The target is a phage head morphogenesis domain-containing protein from Candidatus Jettenia sp. AMX1: MADKEHKKYIQKLYKFFMENKDDRPYWQWIAIVDPSTCTQCKVLDGKVFYYNDPIWQKHLPPIHKGCRCRFRAYDHEDIKEKRLCVSKGEHYV

The starting binder is a nanobody: QVQLVESGGGLVQAGGSLRLSCAASGFTGPILNVYWYRQAPGKEREWVAAIDWFGGSTRYADSVKGRFTISRDNAKNTVYLQMNSLKPEDTAVYYCNVEAYGRGGREESYWGQGTQVTVSA

Predicted complex (target, then binder):
């Protein structure tokens, strides 16, 4: 039940972010990190990928039962100011 | 325009129950989290309960755990706080606080005007 609702929410969020991709094309993986969080979510937490990276097509949250992951959108100036590195999803999946 | 309307407050005797509502409208993007806070006269605002919109997870402050229940109705875009076994120390103005994705996918925070709950001995 909760996983189905989470999936619907993330699909809506993905569509919303895609509508804004020209302005905010850098998407950051955000995990709720606690002892129950799977290893993959912990590794992805905080990583930034370009909006069209295959990871967003292949591994959209939820990626496991009980997943609570989401994502956050940034523009180029945000990336510079926060000194974030843009990663390649292929290195993590 | 974003609007948050709290309702359901009032005067109740100790041991009684109230159900607060927070009706949300006018959001540009998906709602992320909803919180209830309360503030008693002369005290700092304190967190009471939370519900995430995407996973349905609930959390409570120790002082209300077992007595209060937060819930949501996604069709009505409304969050509730069921308050049972009320005590005089629960007397406060109760506020809903909503985190949502706004323009450009930015996370934004909004507050309601508050609803008064008074619990008499």
């Amino acid at each position: 039940m909760a996983d189905k609702e989470h999936k619907k929410y993330i699909q809506k969020l993905y569509k919303f972010f895609m509508e804004n991709k020209d302005d905010r094309p850098y998407w950051q993986w955000i995990a709720i990190v606690d002892p129950s969080t799977c290893t993959q979510c912990k590794v992805l937490d905080g990583k930034v990928f370009y909006y069209n990276d295959p990871i967003w097509q292949k591994h959209l949250p939820p990626i496991h039962k009980g997943c609570r992951c989401r994502f956050r959108a940034y523009d180029h100036e945000d990336i510079k100011e926060k000194r974030l590195c843009v990663s390649k999803g292929e290195h993590y999946v | 325009q974003v609007q948050l309307v709290e309702s359901g407050g009032g005067l109740v005797q100790a041991g009684g129950s109230l159900r607060l509502s927070c009706a949300a409208s006018g959001f540009t993007g998906p709602i992320l989290n909803v919180y209830w806070y309360r503030q008693a006269p002369g005290k700092e605002r304190e967190w009471v309960a939370a519900i995430d919109w995407f996973g349905g997870s609930t959390r409570y402050a120790d002082s209300v755990k077992g007595r209060f229940t937060i819930s949501r109705d996604n069709a009505k875009n409304t969050v509730y706080l069921q308050m049972n076994s009320l005590k005089p120390e629960d007397t406060a103005v109760y506020y809903c606080n909503v985190e949502a994705y706004g323009r450009g996918g930015r996370e934004e925070s909004y507050w309601g005007q508050g609803t008064q709950v008074t619990v008499s001995a």

The site combines a helical surface carrying target Tyr9, Leu13, Phe16 and Phe17 with a strand carrying Arg70 and Arg72. Numbering is sequential along each chain, with no antibody scheme. All structures and binding effects here are predicted, not measured. Each variant is made from, and compared with, the best design so far.

## Positions 102 and 105

Q: What happens when binder CDR3 changes glycine 102 to arginine and glycine 105 to histidine?

A: The variant is far less likely to bind, by the model, and has no reliable pose. Both glycines only graze the target near Phe16. Larger residues may crowd or reshape the loop, though neither mutation is isolated.

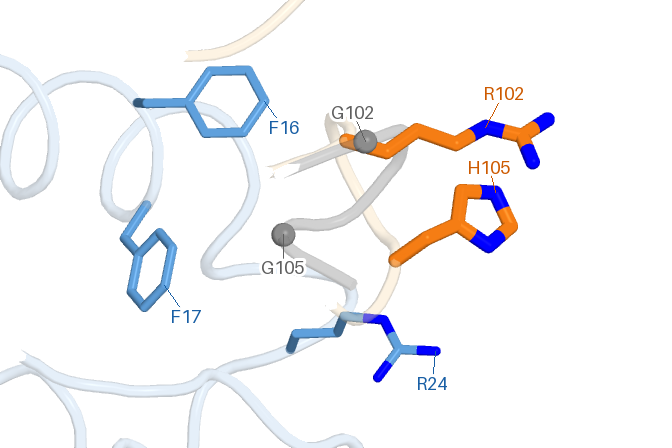
Arg102 and His105 overlaid on the earlier pose near target Phe16, Phe17 and Arg24, with old side chains gray, new ones orange and target residues blue. Only one of the repeated predictions is pictured each time, with dashes for its possible hydrogen bonds; the description keeps to bonds found in a majority of the models.

## Position 101

Q: What does tyrosine 101 to glutamine do in CDR3?

A: It is far inferior by the score, with no dependable placement. The tyrosine rests against target Leu13, Phe16 and Phe17 and hydrogen-bonds to Arg70 and the Phe71 backbone. Glutamine can form hydrogen bonds but probably cannot replace the ring.

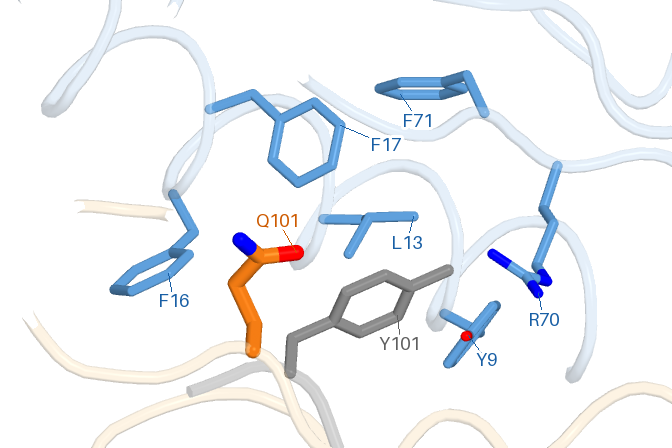
Tyrosine 101 to glutamine, with target Leu13, Phe17, Arg70 and Phe71.

## Position 32

Q: How does leucine 32 to aspartate fare in CDR1?

A: The model rates it less likely to bind. Leucine lies against target Arg70, whereas aspartate forms salt bridges with Arg70 and Arg72. However, binder Pro30 loses target Phe16 and binder Trp53 loses target Tyr9, so the new charge pairs may cost too much packing.

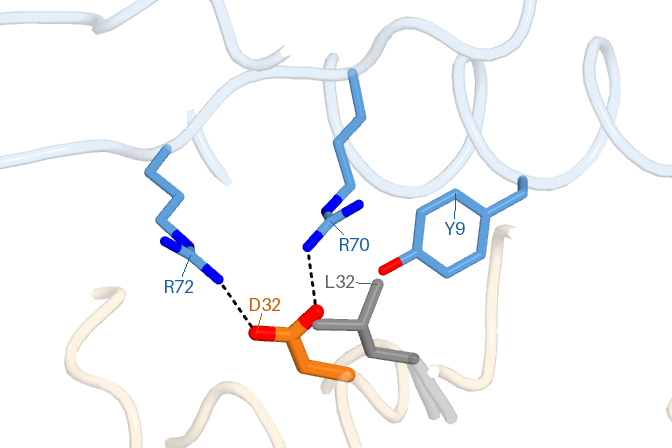
Leucine 32 to aspartate, with target Tyr9, Arg70 and Arg72.

## Position 30

Q: What about proline 30 to tryptophan in CDR1?

A: By the score it is far inferior, and its pose is uncertain. Proline nestles against target Tyr9, Leu13 and Phe16, where a large indole may not fit.

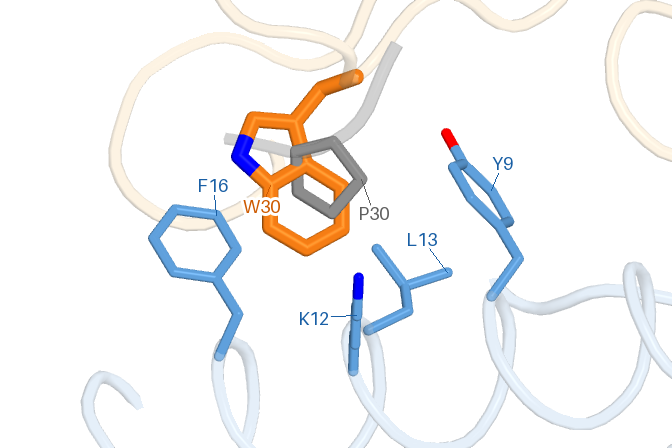
Proline 30 to tryptophan, with target Tyr9, Leu13 and Phe16.

## Positions 101 and 105

Q: How do tyrosine 101 to lysine and glycine 105 to isoleucine do together?

A: Binding becomes far less likely, by the model, with no trustworthy pose. Lysine removes the ring and brings positive charge toward target Arg70. Isoleucine adds bulk where glycine skims target Phe16, Phe17 and Ala73. Either could be responsible.

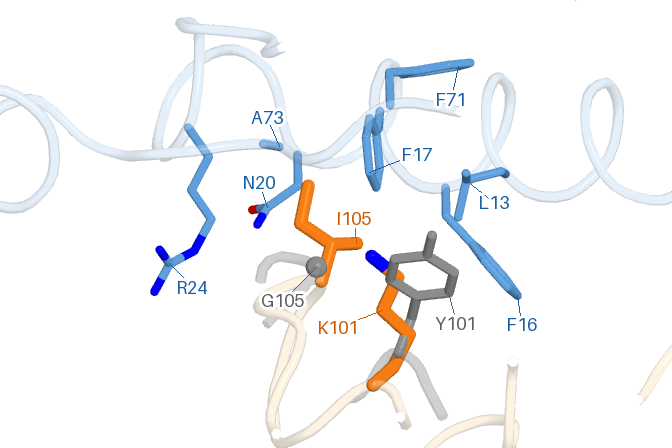
Lys101 and Ile105, with target Leu13, Phe16, Phe17 and Ala73.

## Positions 28 and 31

Q: What follows from threonine 28 to tryptophan with isoleucine 31 to leucine in CDR1?

A: The variant is superior by the score, and both mutations are carried forward. Threonine touches only target Phe16, while tryptophan spans Lys12, Leu13 and Phe16. Position 31 loses its backbone hydrogen bond to target Tyr9, and binder Asp52 and Trp53 gain target Ile32. Broader coverage of the helix may help, but the mutations are not tested separately.

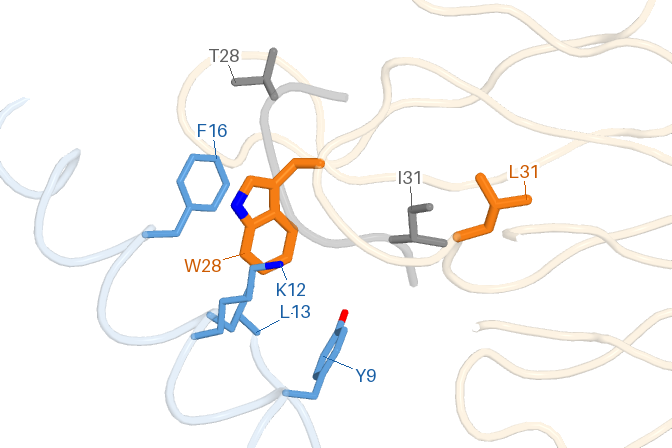
Trp28 and Leu31, with target Tyr9, Lys12, Leu13 and Phe16.

## Positions 52 and 101

Q: What is the effect of aspartate 52 to asparagine with tyrosine 101 to arginine?

A: The model finds this pair far less likely to bind and cannot place it reliably. Binder Asp52, in CDR2, had touched target Ile32. Losing Tyr101 is a plausible cause, given the glutamine result, but asparagine may contribute.

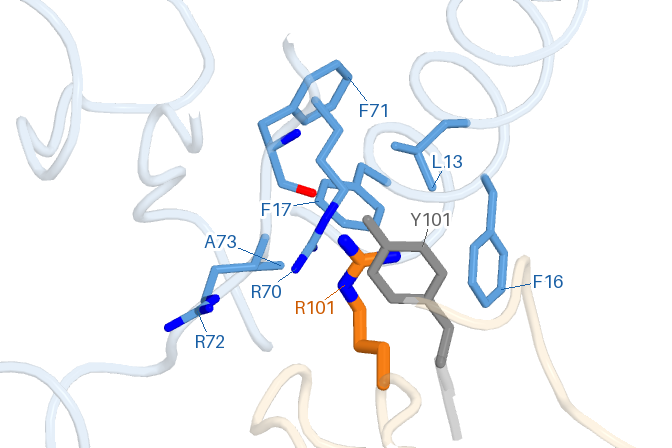
Tyrosine 101 to arginine overlaid on the earlier pose, with target Leu13, Phe17 and Arg70.

## Positions 53 and 107

Q: How does tryptophan 53 to leucine fare alongside glutamate 107 to tyrosine?

A: The score marks it far inferior, and no firm pose emerges. The CDR2 tryptophan lies among target Met1, Tyr9, Ile32 and Arg68 to Arg70, hydrogen-bonding to the Arg68 backbone. The CDR3 glutamate pairs with target Arg70 and Arg72. Leucine lacks the hydrogen-bond donor and tyrosine the charge, so both losses may matter.

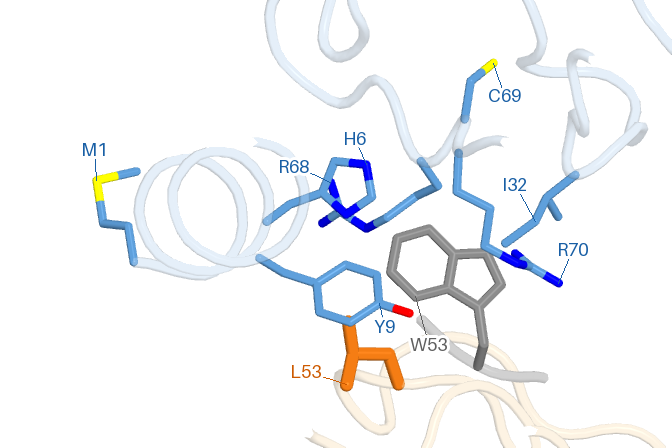
Tryptophan 53 to leucine, with target Met1, Tyr9, Ile32 and Arg68.

## Positions 105 and 106

Q: What do glycine 105 to tryptophan and arginine 106 to glutamate do?

A: They leave the design far less likely to bind, by the model, with its pose unresolved. Binder Arg106 lies against target Arg24, so glutamate looks complementary. Any benefit may be masked by tryptophan's bulk near target Phe16 and Phe17.

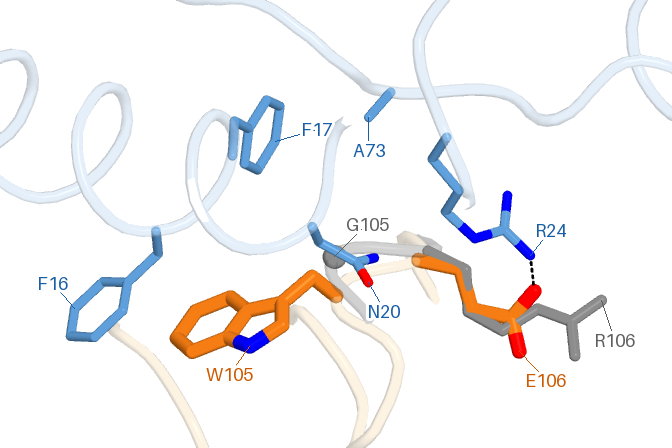
Trp105 and Glu106, with target Phe16, Phe17 and Arg24.

## Position 106

Q: And arginine 106 to tyrosine on its own?

A: This is inferior by the score. Tyrosine still contacts target Arg24 and removes the like-charge pairing, but binder Trp28 loses target Lys12 and Leu13. The local contacts do not explain the decline.

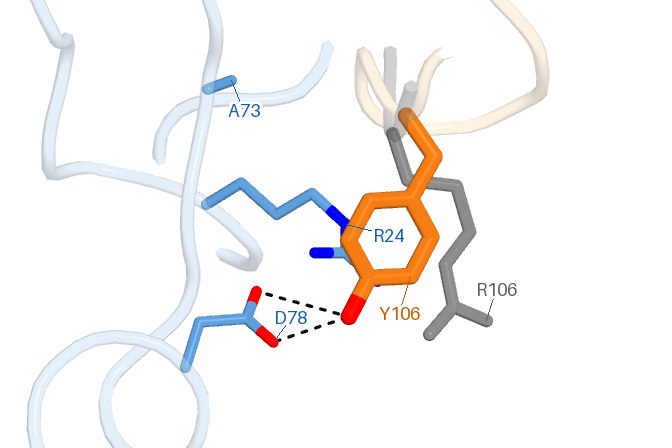
Arginine 106 to tyrosine, with target Arg24, Ala73 and Asp78.

## Positions 54 and 105

Q: What comes of phenylalanine 54 to valine with glycine 105 to aspartate?

A: By the model, binding is far less likely and the placement unreliable. The CDR2 phenylalanine touches target Met1, His6 and Arg68, with a backbone hydrogen bond to Met1. Valine offers less surface, and aspartate puts charge near the target's phenylalanines; their effects cannot be separated.

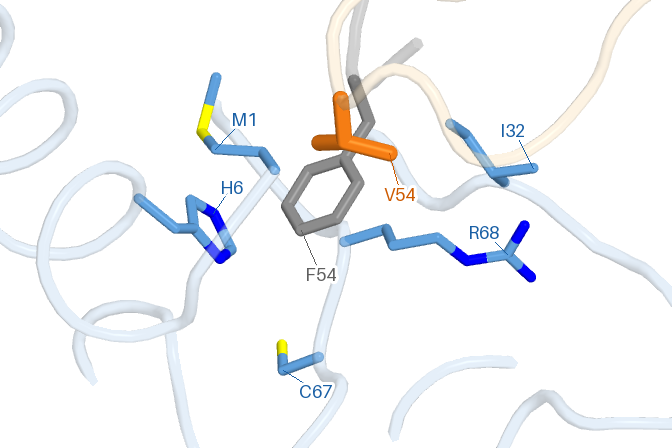
Phenylalanine 54 to valine, with target Met1, His6 and Arg68.

## Position 107

Q: How does glutamate 107 to phenylalanine compare?

A: It is far inferior by the score and yields no convincing pose. A neutral ring cannot keep the salt bridges to target Arg70 and Arg72, which suggests that the negative charge matters.

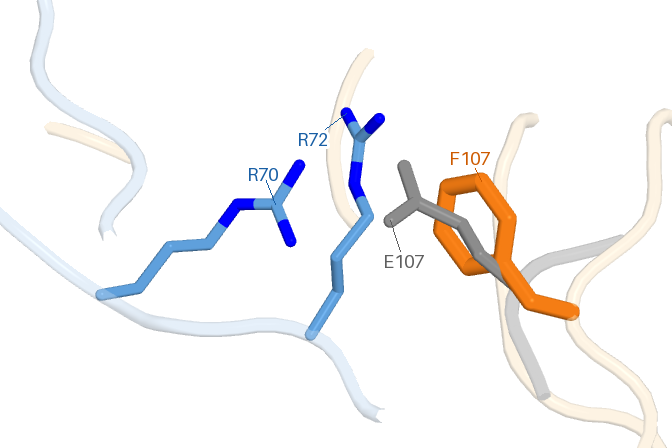
Glutamate 107 to phenylalanine overlaid on the earlier pose, with target Arg70 and Arg72.

## Positions 28 and 54

Q: What happens with tryptophan 28 to threonine and phenylalanine 54 to isoleucine?

A: The model judges the variant far less likely to bind. Threonine retains only target Phe16, and isoleucine keeps His6 and Arg68 but loses Met1. Both aromatic contact patches shrink, so neither mutation can take sole blame.

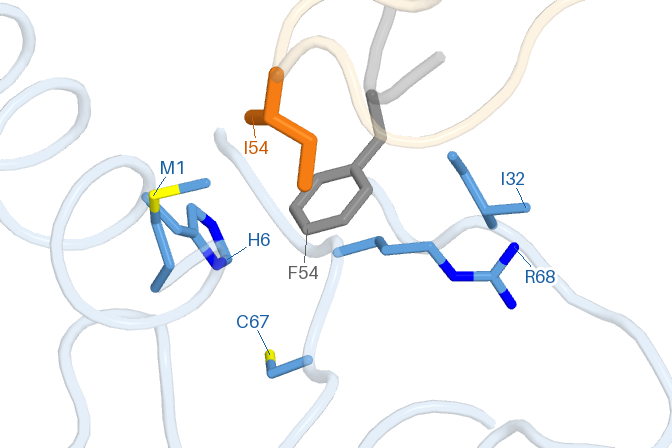
Phenylalanine 54 to isoleucine, with target Met1, His6 and Arg68.

## Position 30 again

Q: What does proline 30 to glycine do?

A: The variant is more likely to bind, by the model, and becomes the best design so far. Position 30 gives up its contact with target Tyr9, but the binder's Gly29 backbone now hydrogen-bonds to that residue and binder Tyr101 packs against it. A small, flexible residue may let CDR1 settle more closely.

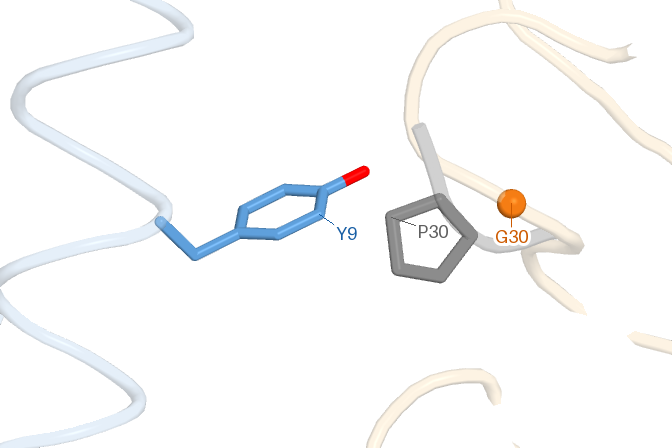
Proline 30 to glycine, with target Tyr9.

## Position 104

Q: How does glycine 104 to arginine fare in CDR3?

A: It is superior by the score and is kept. Glycine merely brushes the target, whereas arginine lies along target Asn20 and Asp23 and forms a salt bridge with Asp23. Its reach and charge seem suited to this polar edge.

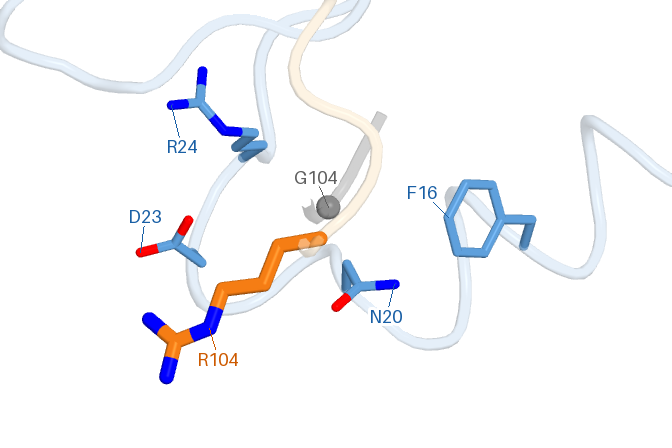
Glycine 104 to arginine, with target Asn20, Asp23 and Arg24.

## Position 29

Q: What about glycine 29 to isoleucine in CDR1?

A: The model makes binding far less likely and finds no settled pose. A branched side chain may prevent the backbone shape that lets glycine hydrogen-bond to target Tyr9.

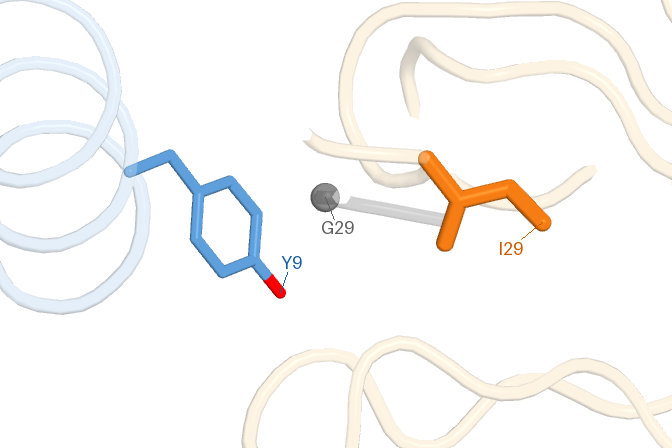
Glycine 29 to isoleucine, with target Tyr9.

## Position 32 again

Q: What is the effect of leucine 32 to tyrosine?

A: The result is far inferior by the score. Tyrosine still meets target Arg70, but binder Trp28 loses target Lys12 and Leu13, and binder Trp53 loses target Met1. As with aspartate, replacing leucine seems to disturb packing elsewhere.

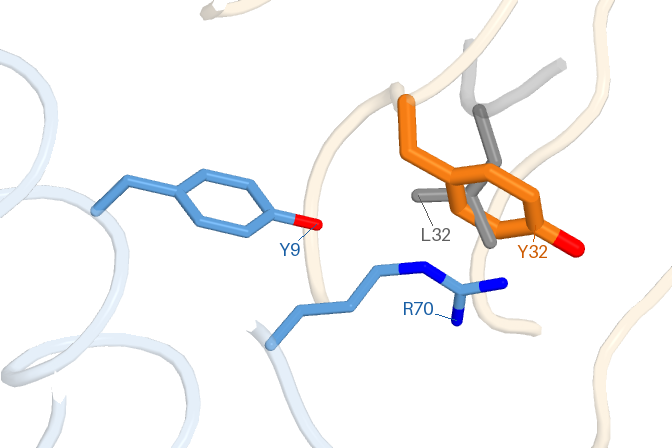
Leucine 32 to tyrosine, with target Tyr9 and Arg70.

## Position 54

Q: How does phenylalanine 54 to serine do alone?

A: It is less likely to bind, by the model. Serine keeps target Arg68 but loses His6 and Met1, including the backbone hydrogen bond. The ring probably helps hold this edge of the interface.

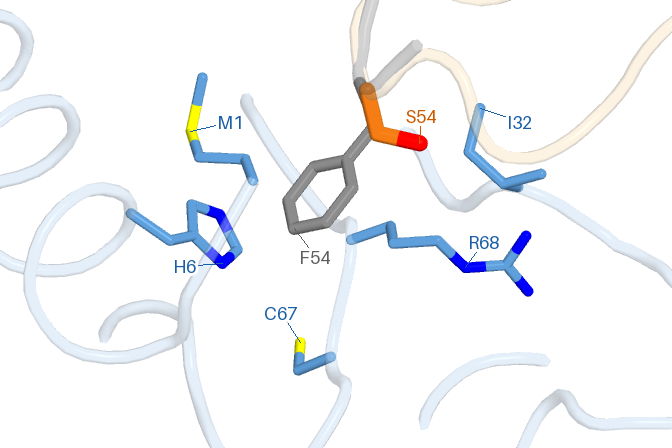
Phenylalanine 54 to serine, with target Met1, His6 and Arg68.

## What the predictions favor

The best design overall carries Trp28, Gly30, Leu31 and Arg104. It is far superior to the start by the score, with a confidently predicted interface.

Its sequence is: QVQLVESGGGLVQAGGSLRLSCAASGFWGGLLNVYWYRQAPGKEREWVAAIDWFGGSTRYADSVKGRFTISRDNAKNTVYLQMNSLKPEDTAVYYCNVEAYGRRGREESYWGQGTQVTVSA

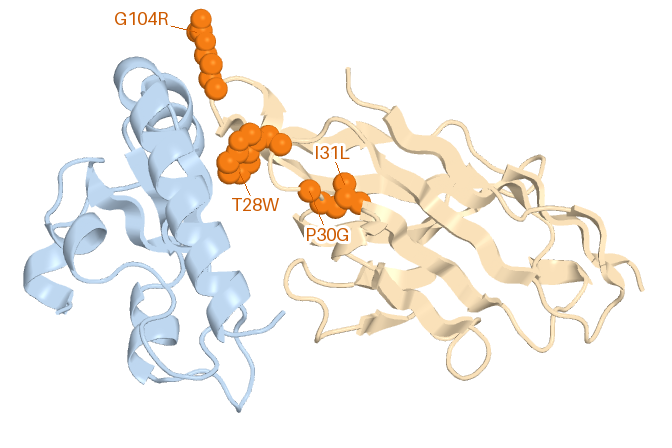
The final complex, with the target pale blue, the binder pale orange and side chains that differ from the start as orange spheres.

The predictions favor aromatic residues on the target's helical surface and the groove beside it. Binder Tyr101 combines ring packing with hydrogen bonds, and Phe54 covers target Met1, His6 and Arg68. Binder Trp28 and Trp53 also make broad contacts, though they are changed only alongside other mutations.

Charge is favored in particular places: binder Glu107 facing target Arg70 and Arg72, and binder Arg104 facing target Asp23. On the binder, glycine suits positions 29 and 30, leucine outperforms aspartate and tyrosine at 32, and arginine outperforms tyrosine at 106.

The predictions argue against bulk at 29 or 30, losing the ring at 54 or 101, and trading packing for salt bridges at 32. Binder Gly102 and Gly105 are safest left alone, although the evidence comes only from paired mutations.